Redesigning a minibinder against an SRPBCC family protein

The target, an SRPBCC family protein: MIPVTTVTKDIDAPIGEVWAIVSAWGSEKLWFPNMMRSSLEGFGVGSVRTLTFKPGDFTVSERLEAVDPLAHTLSYALIRNPDHDRAKYPRGSIVLDDLGGAKTRFTWSCKASWVDENFKAEFVNMITGMYSEAIDCLGKLLAASEDG

The starting binder, 68 residues long: MSEEDRAVVERLKKLAAEADDGVDPFDFMVIAYGIKDKKLREKVMKKLDKFLNGELGVADLNFDDDDD

The site centered on the target's hydrophobic Phe53, Phe58, Phe119, Met126 and Met130. Beside them ran its Lys54–Pro55–Gly56 loop, and its Arg86, Glu122, Glu133 and Asp136 supplied a charged rim. The binder laid helix 2 across the hydrophobic patch and helix 3 against the loop.

Nothing was measured; all structures and outcomes here were computed. Each round made replacements in the parent, the best binder so far, and only improvements were carried forward.

Round 1 changed Met29 to Arg and Tyr33 to Lys in helix 2. Met29 had touched the target's Phe53, Phe58 and Met130, while Tyr33 lay on its Met126, Gly129 and Met130 and hydrogen-bonded to Glu133. With these replacements, the binder was predicted to bind far more loosely. No reliable pose emerged, plausibly because charges are costly to bury against hydrophobic residues.

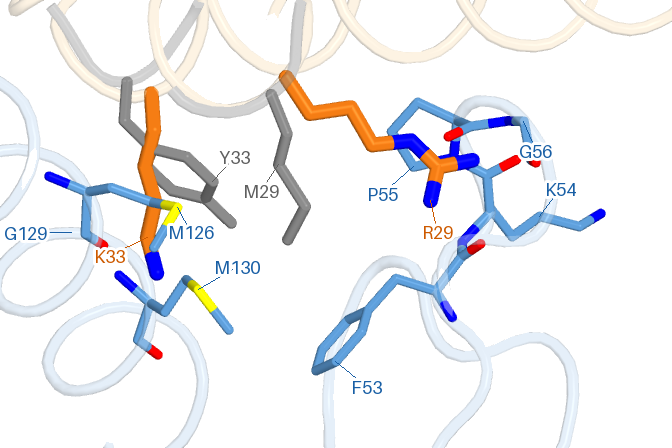
Met29 to Arg and Tyr33 to Lys on the parent's pose, with old side chains gray, new ones orange, and target residues including Phe53 and Met130 blue. Each close-up shows one of several predicted models, with close polar atoms joined by dashes; the text follows the consensus of the predictions, so the two can differ.

Round 2 changed Phe26 to Trp, against the target's Phe58, Phe119 and Met126, and Leu52 to Lys, against its Pro55 and Gly56. The predicted binding outlook was strongly negative. The binder could not be placed confidently; either added bulk or added charge might have been responsible.

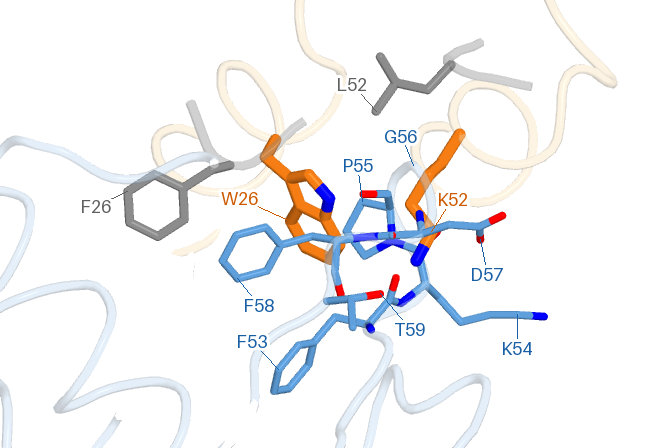
Phe26 to Trp and Leu52 to Lys on the parent's pose, near target Pro55 and Phe58.

Round 3 combined Phe26 to His and Tyr33 to Asn on the patch, Leu52 to Ala at the loop, and Lys38 to Tyr at a salt bridge with target Asp136. Much weaker binding was computed. The pose was uncertain, perhaps because so much nonpolar surface disappeared at once.

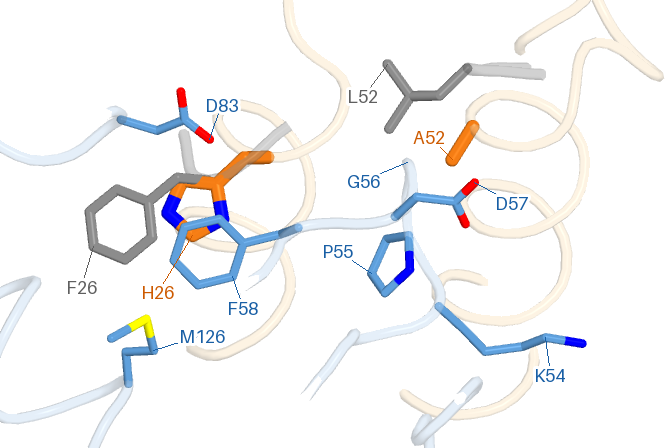
Phe26 to His and Leu52 to Ala on the parent's pose, near target Pro55 and Phe58.

Round 4 changed Arg11 to Lys, at helix 1's salt bridge with target Glu122, and Leu52 to His, at the loop. According to the prediction, the variant bound worse than the parent. Its placement was unresolved; lysine's shorter reach or histidine's polarity may have mattered.

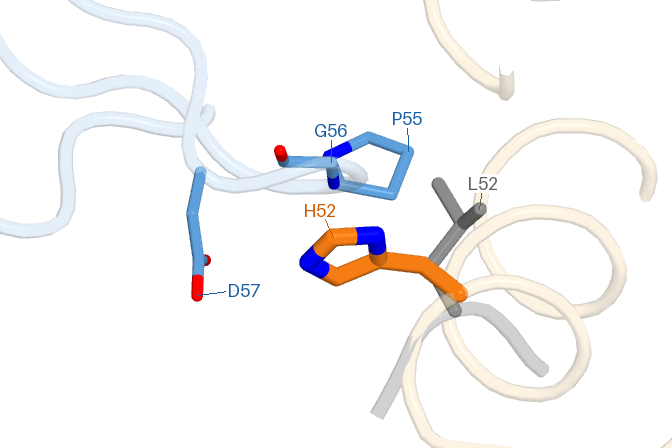
Leu52 to His beside target Pro55, Gly56 and Asp57.

Round 5 changed only Met29 to Phe, amid the target's Phe53, Phe58 and Met130. With this replacement, the binder was predicted to bind more tightly, and it became the parent. The ring kept those contacts and added target Met126, while binder Tyr33 gained a hydrogen bond to target Asn34. A broad aromatic side chain probably filled the patch better.

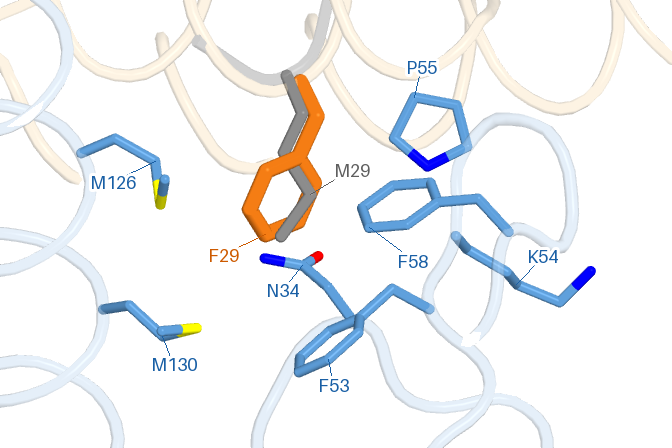
Met29 to Phe among target Phe53, Phe58, Met126 and Met130.

Round 6 changed Phe29 to Tyr within that same hydrophobic cluster. The computed outlook for binding was sharply negative. No dependable pose was found. The only difference was a hydroxyl, which this particular parent may have accommodated poorly.

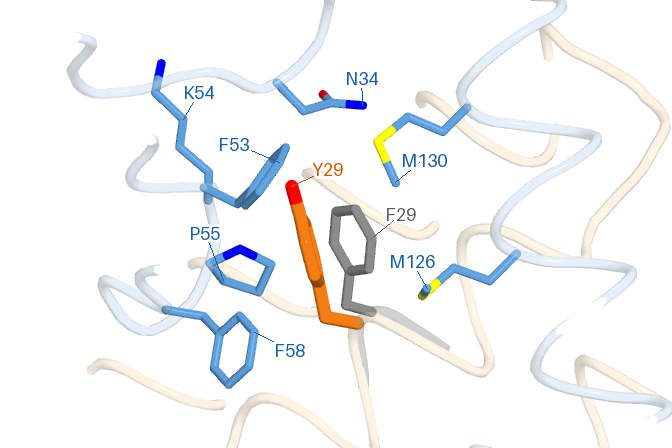
Phe29 to Tyr among target Phe53, Phe58 and Met130.

Round 7 changed Phe26 to Met, where the ring had rested on the target's Phe58 and Met126. The calculation gave weaker binding. Methionine kept target Phe58 but exchanged Met126 for Pro82 and Asp83, suggesting that a ring spanning the patch was worth more than those loop contacts.

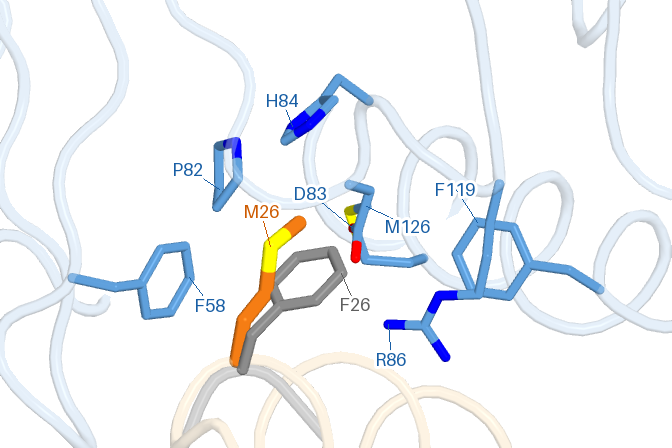
Phe26 to Met near target Phe58, Pro82, Asp83 and Met126.

Round 8 combined Arg11 to Asn, Val30 to Tyr, Ile31 to Lys and Met45 to Ile. Arg11 had paired with target Glu122, which Ile31 grazed; Val30 had touched target Phe119, Glu122 and Met126, and Met45 target Pro55. Predicted binding was far worse than the parent's. The pose was indeterminate, with crowding at position 30 and a lost salt bridge both plausible causes.

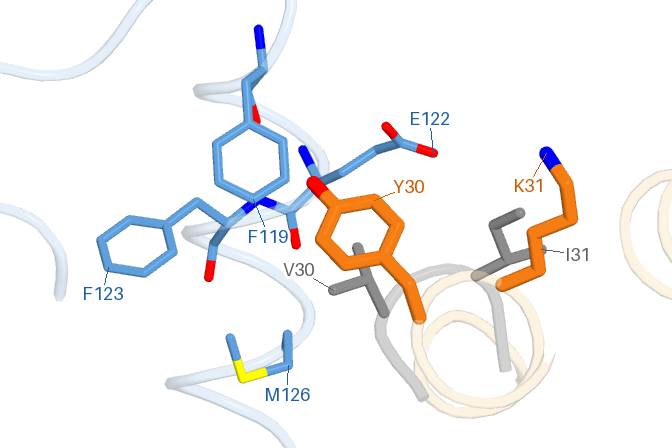
Val30 to Tyr and Ile31 to Lys on the parent's pose, near target Phe119 and Glu122.

Round 9 combined Asp27 to Thr, Tyr33 to Ala, Leu48 to Phe and Asp49 to Glu. Asp27 had paired with target Arg86, Tyr33 had covered the target's helix, and the other two had met its Pro55 loop. So altered, the binder was expected to hold far more loosely. It lacked a trustworthy pose. Removing the tyrosine ring may have hurt, but that change was not isolated.

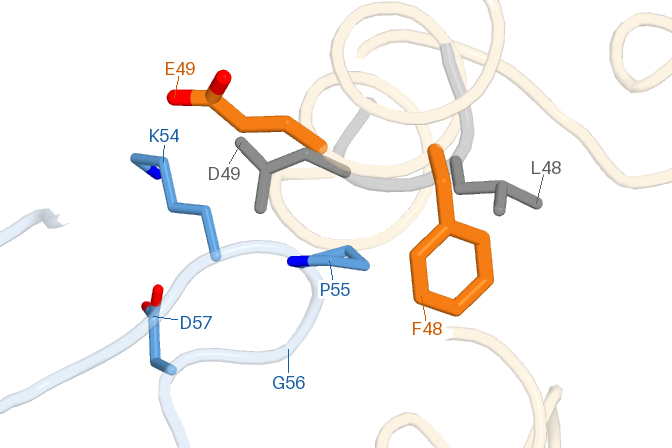
Leu48 to Phe and Asp49 to Glu on the parent's pose, near target Lys54 and Pro55.

Round 10 changed Val23 to Ala and Gly57 to Pro, in binder loops without lasting target contact. The predicted outlook was positive, and both were kept. Neither new residue engaged the target, so contacts did not explain the gain, though proline might have stiffened its loop.

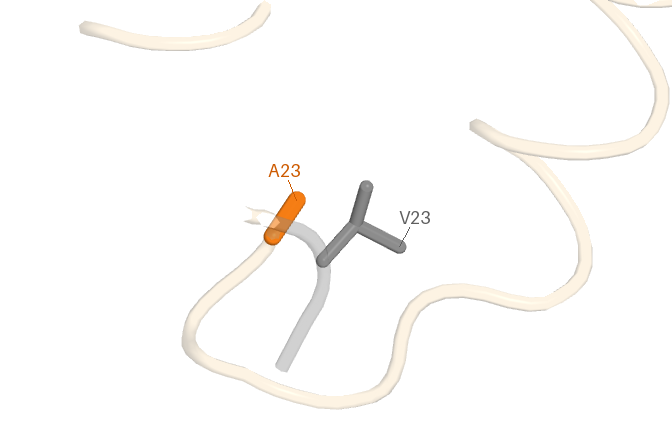
Val23 to Ala, with no target residue near enough to draw.

Round 11 changed Leu52 to Lys alone, where leucine had leaned on the target's Pro55 and Gly56. Computed binding was much weaker. The binder found no convincing position, suggesting that this uncharged stretch of loop wanted a nonpolar partner.

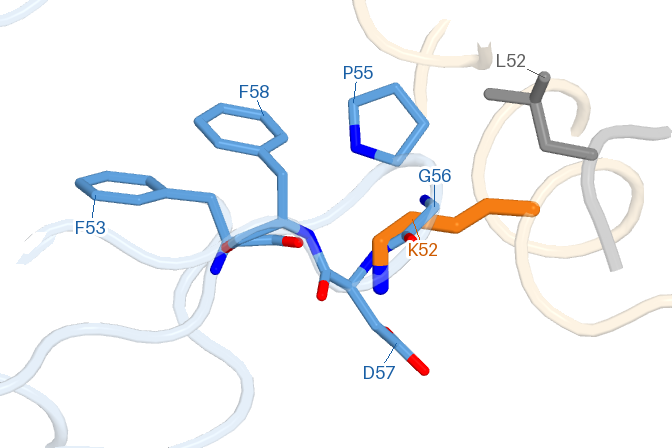
Leu52 to Lys on the parent's pose, beside target Pro55 and Gly56.

Round 12 changed the same Leu52 to Phe, together with Asn53 to His, where asparagine had brushed the target's Gly56 and Asp57. The prediction put binding above the parent's, and both were carried forward. Phe52 lay on target Gly56, and His53 hydrogen-bonded to target Asp57. Glycine leaves its backbone accessible to a flat ring, so either contact could have helped.

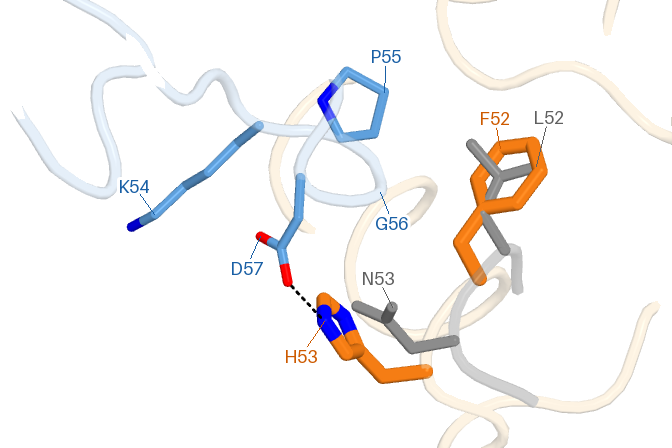
Leu52 to Phe and Asn53 to His beside target Gly56 and Asp57.

Round 13 changed Phe29 to Asn, at the heart of the patch, and returned the noncontacting Pro57 to Gly. With both in place, the modelled binder held far more loosely. Asn29 touched target Pro55 and Phe58 and hydrogen-bonded to the Pro55 backbone, but lost target Phe53, Met126 and Met130. The polar bond probably could not repay the lost packing.

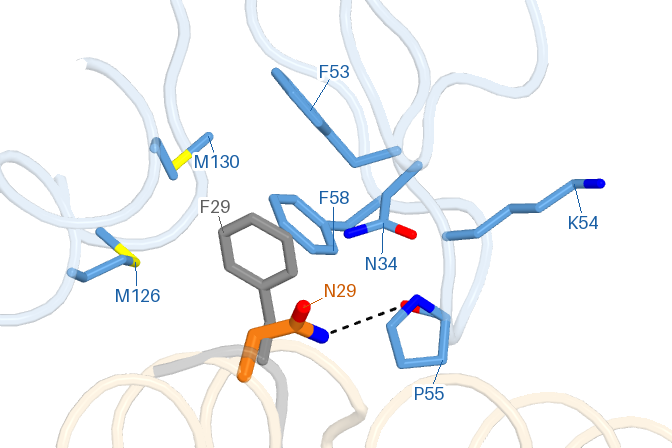
Phe29 to Asn near target Phe53, Pro55 and Phe58.

Round 14 combined Pro25 to Asn, Asp27 to Tyr, Lys38 to Ala and Asp49 to Met. Pro25 had touched target Gly56 and Phe58; the others had bonded to target Arg86, Asp136 and the Gly56 backbone, respectively. The modelled outlook was strongly negative. No clear pose remained, possibly because several polar anchors went together.

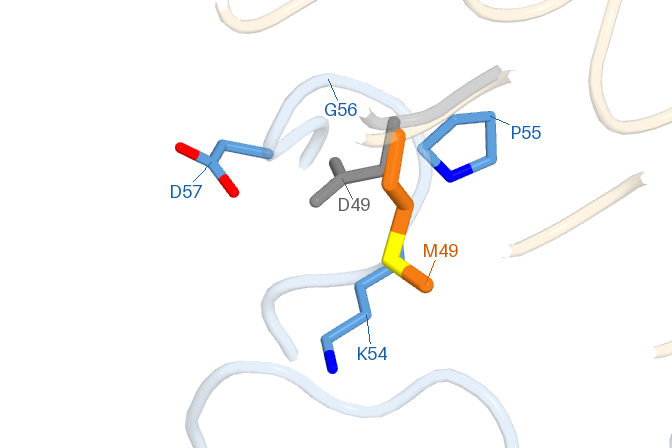
Asp49 to Met on the parent's pose, near target Lys54 and Gly56.

Round 15 changed Val58 to Ala, in a binder loop with no persistent target contact. Computed binding was essentially unaltered, and the parent stayed. Alanine made no lasting contact either, which likely explained the indifference.

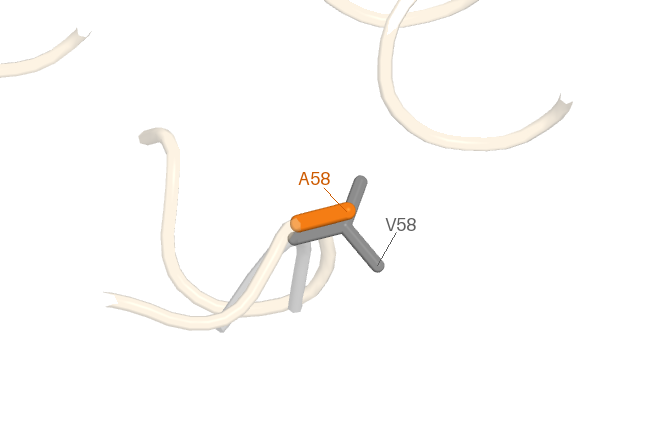
Val58 to Ala, with no target residue near enough to draw.

Round 16 changed Arg41 to His and Met45 to Asn in helix 3. Arg41 had formed a salt bridge with target Glu133, and Met45 had touched target Asn34. The variant was predicted to bind far worse than the parent. His41 lost touch with the target, while Asn45 met its Pro55. Histidine, shorter and mostly neutral, probably could not stand in for arginine.

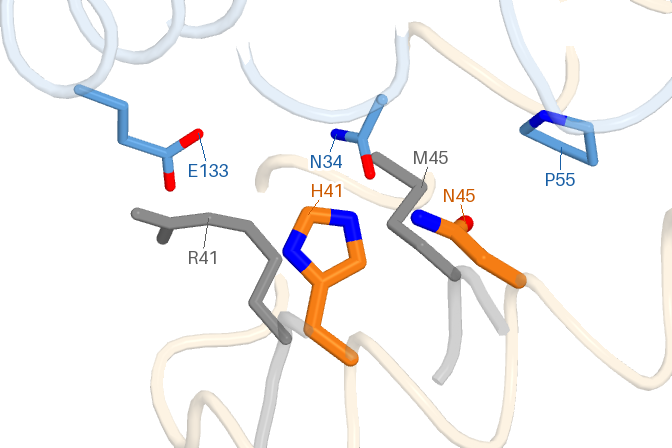
Arg41 to His and Met45 to Asn near target Asn34, Pro55 and Glu133.

Round 17 combined Phe29 to Tyr, on the patch, with Lys43 to Arg, Lys46 to Arg and Asp65 to Ser, all without stable target contacts. Together they were predicted to tighten binding, and the variant became the parent. Tyr29 kept target Phe53, Pro55, Phe58 and Met126 but lost Met130; the others remained unengaged. Contacts did not explain the contrast with round 6. Tyrosine's effect apparently depended on the surrounding sequence.

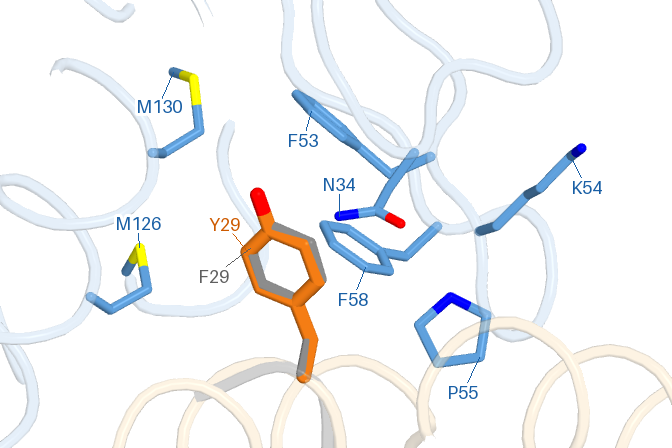
Phe29 to Tyr among target Phe53, Phe58 and Met126.

Round 18 combined Phe26 to Met, Tyr29 to Phe and Tyr33 to Val, all on the patch, with Asp49 to His, at the hydrogen bond to target Gly56. The predicted outlook was very unfavorable. The binder's placement was doubtful, perhaps reflecting the loss of aromatic rings and of that bond.

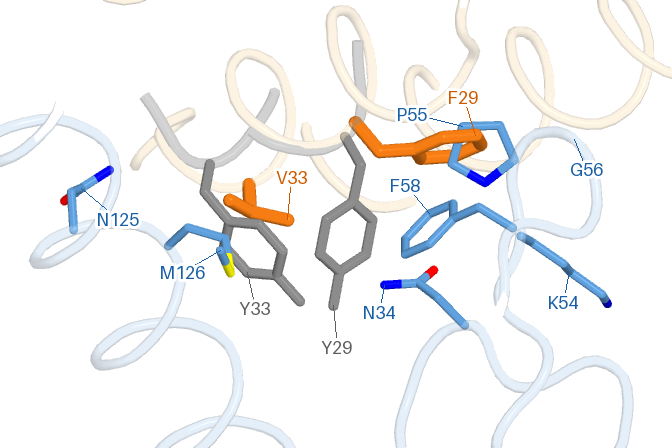
Tyr33 to Val and Tyr29 to Phe on the parent's pose, near target Phe58 and Met126.

Round 19 changed Tyr33 to Trp, where tyrosine had lain along the target's helix and bonded to its Glu133, and Met45 to His, against target Asn34. Much weaker binding was computed. Trp33 preserved the packing but lost the Glu133 hydrogen bond, His45 hydrogen-bonded to target Asn34, and binder Leu48 left target Pro55. The missing hydroxyl was a plausible cause, though histidine may have contributed.

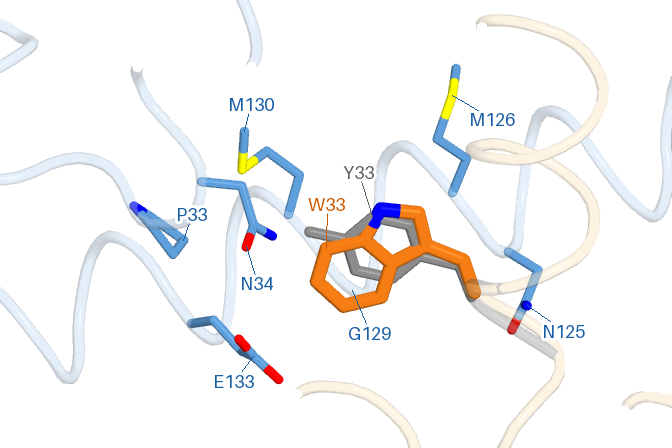
Tyr33 to Trp near target Met126, Gly129, Met130 and Glu133.

The best design came from round 17 and was predicted to bind far better than the start. It carried Val23 to Ala, Met29 to Tyr, Lys43 to Arg, Lys46 to Arg, Leu52 to Phe, Asn53 to His, Gly57 to Pro and Asp65 to Ser.

Its sequence: MSEEDRAVVERLKKLAAEADDGADPFDFYVIAYGIKDKKLRERVMRKLDKFFHGELPVADLNFDSDDD

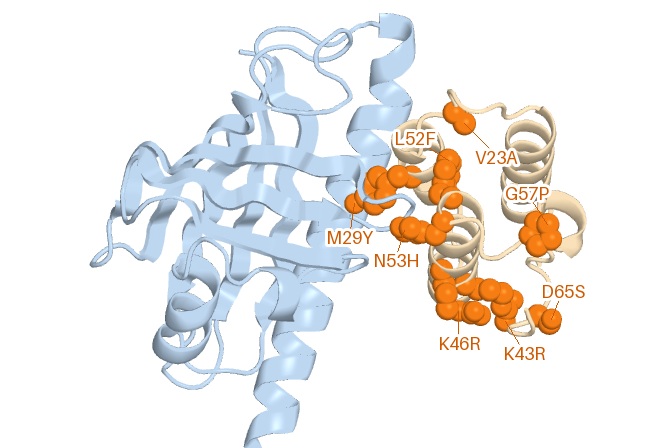
The final complex, with the target pale blue, the binder pale orange and side chains that differ from the start as orange spheres.

Against this target, the predictions favored an aromatic face on binder helix 2: Phe26, a ring at 29 and Tyr33, with the compact Val30 alongside. Phenylalanine at 29 was the only gain traced to a single replacement, whereas tyrosine there depended on context. At the target's loop, they favored nonpolar Leu or Phe at binder position 52, best as Phe52 paired with a hydrogen-bonding His53. Around the rim, the favored designs retained binder Arg11, Asp27, Lys38 and Arg41 opposite target Glu122, Arg86, Asp136 and Glu133, and binder Asp49 against the target's backbone, although none of these was tested alone.

The predictions disfavored methionine at binder position 26 and lysine at 52. With less certainty about individual causes, they also disfavored variants that put charged or small polar side chains on the hydrophobic patch, replaced Tyr33, or removed the rim's salt bridges.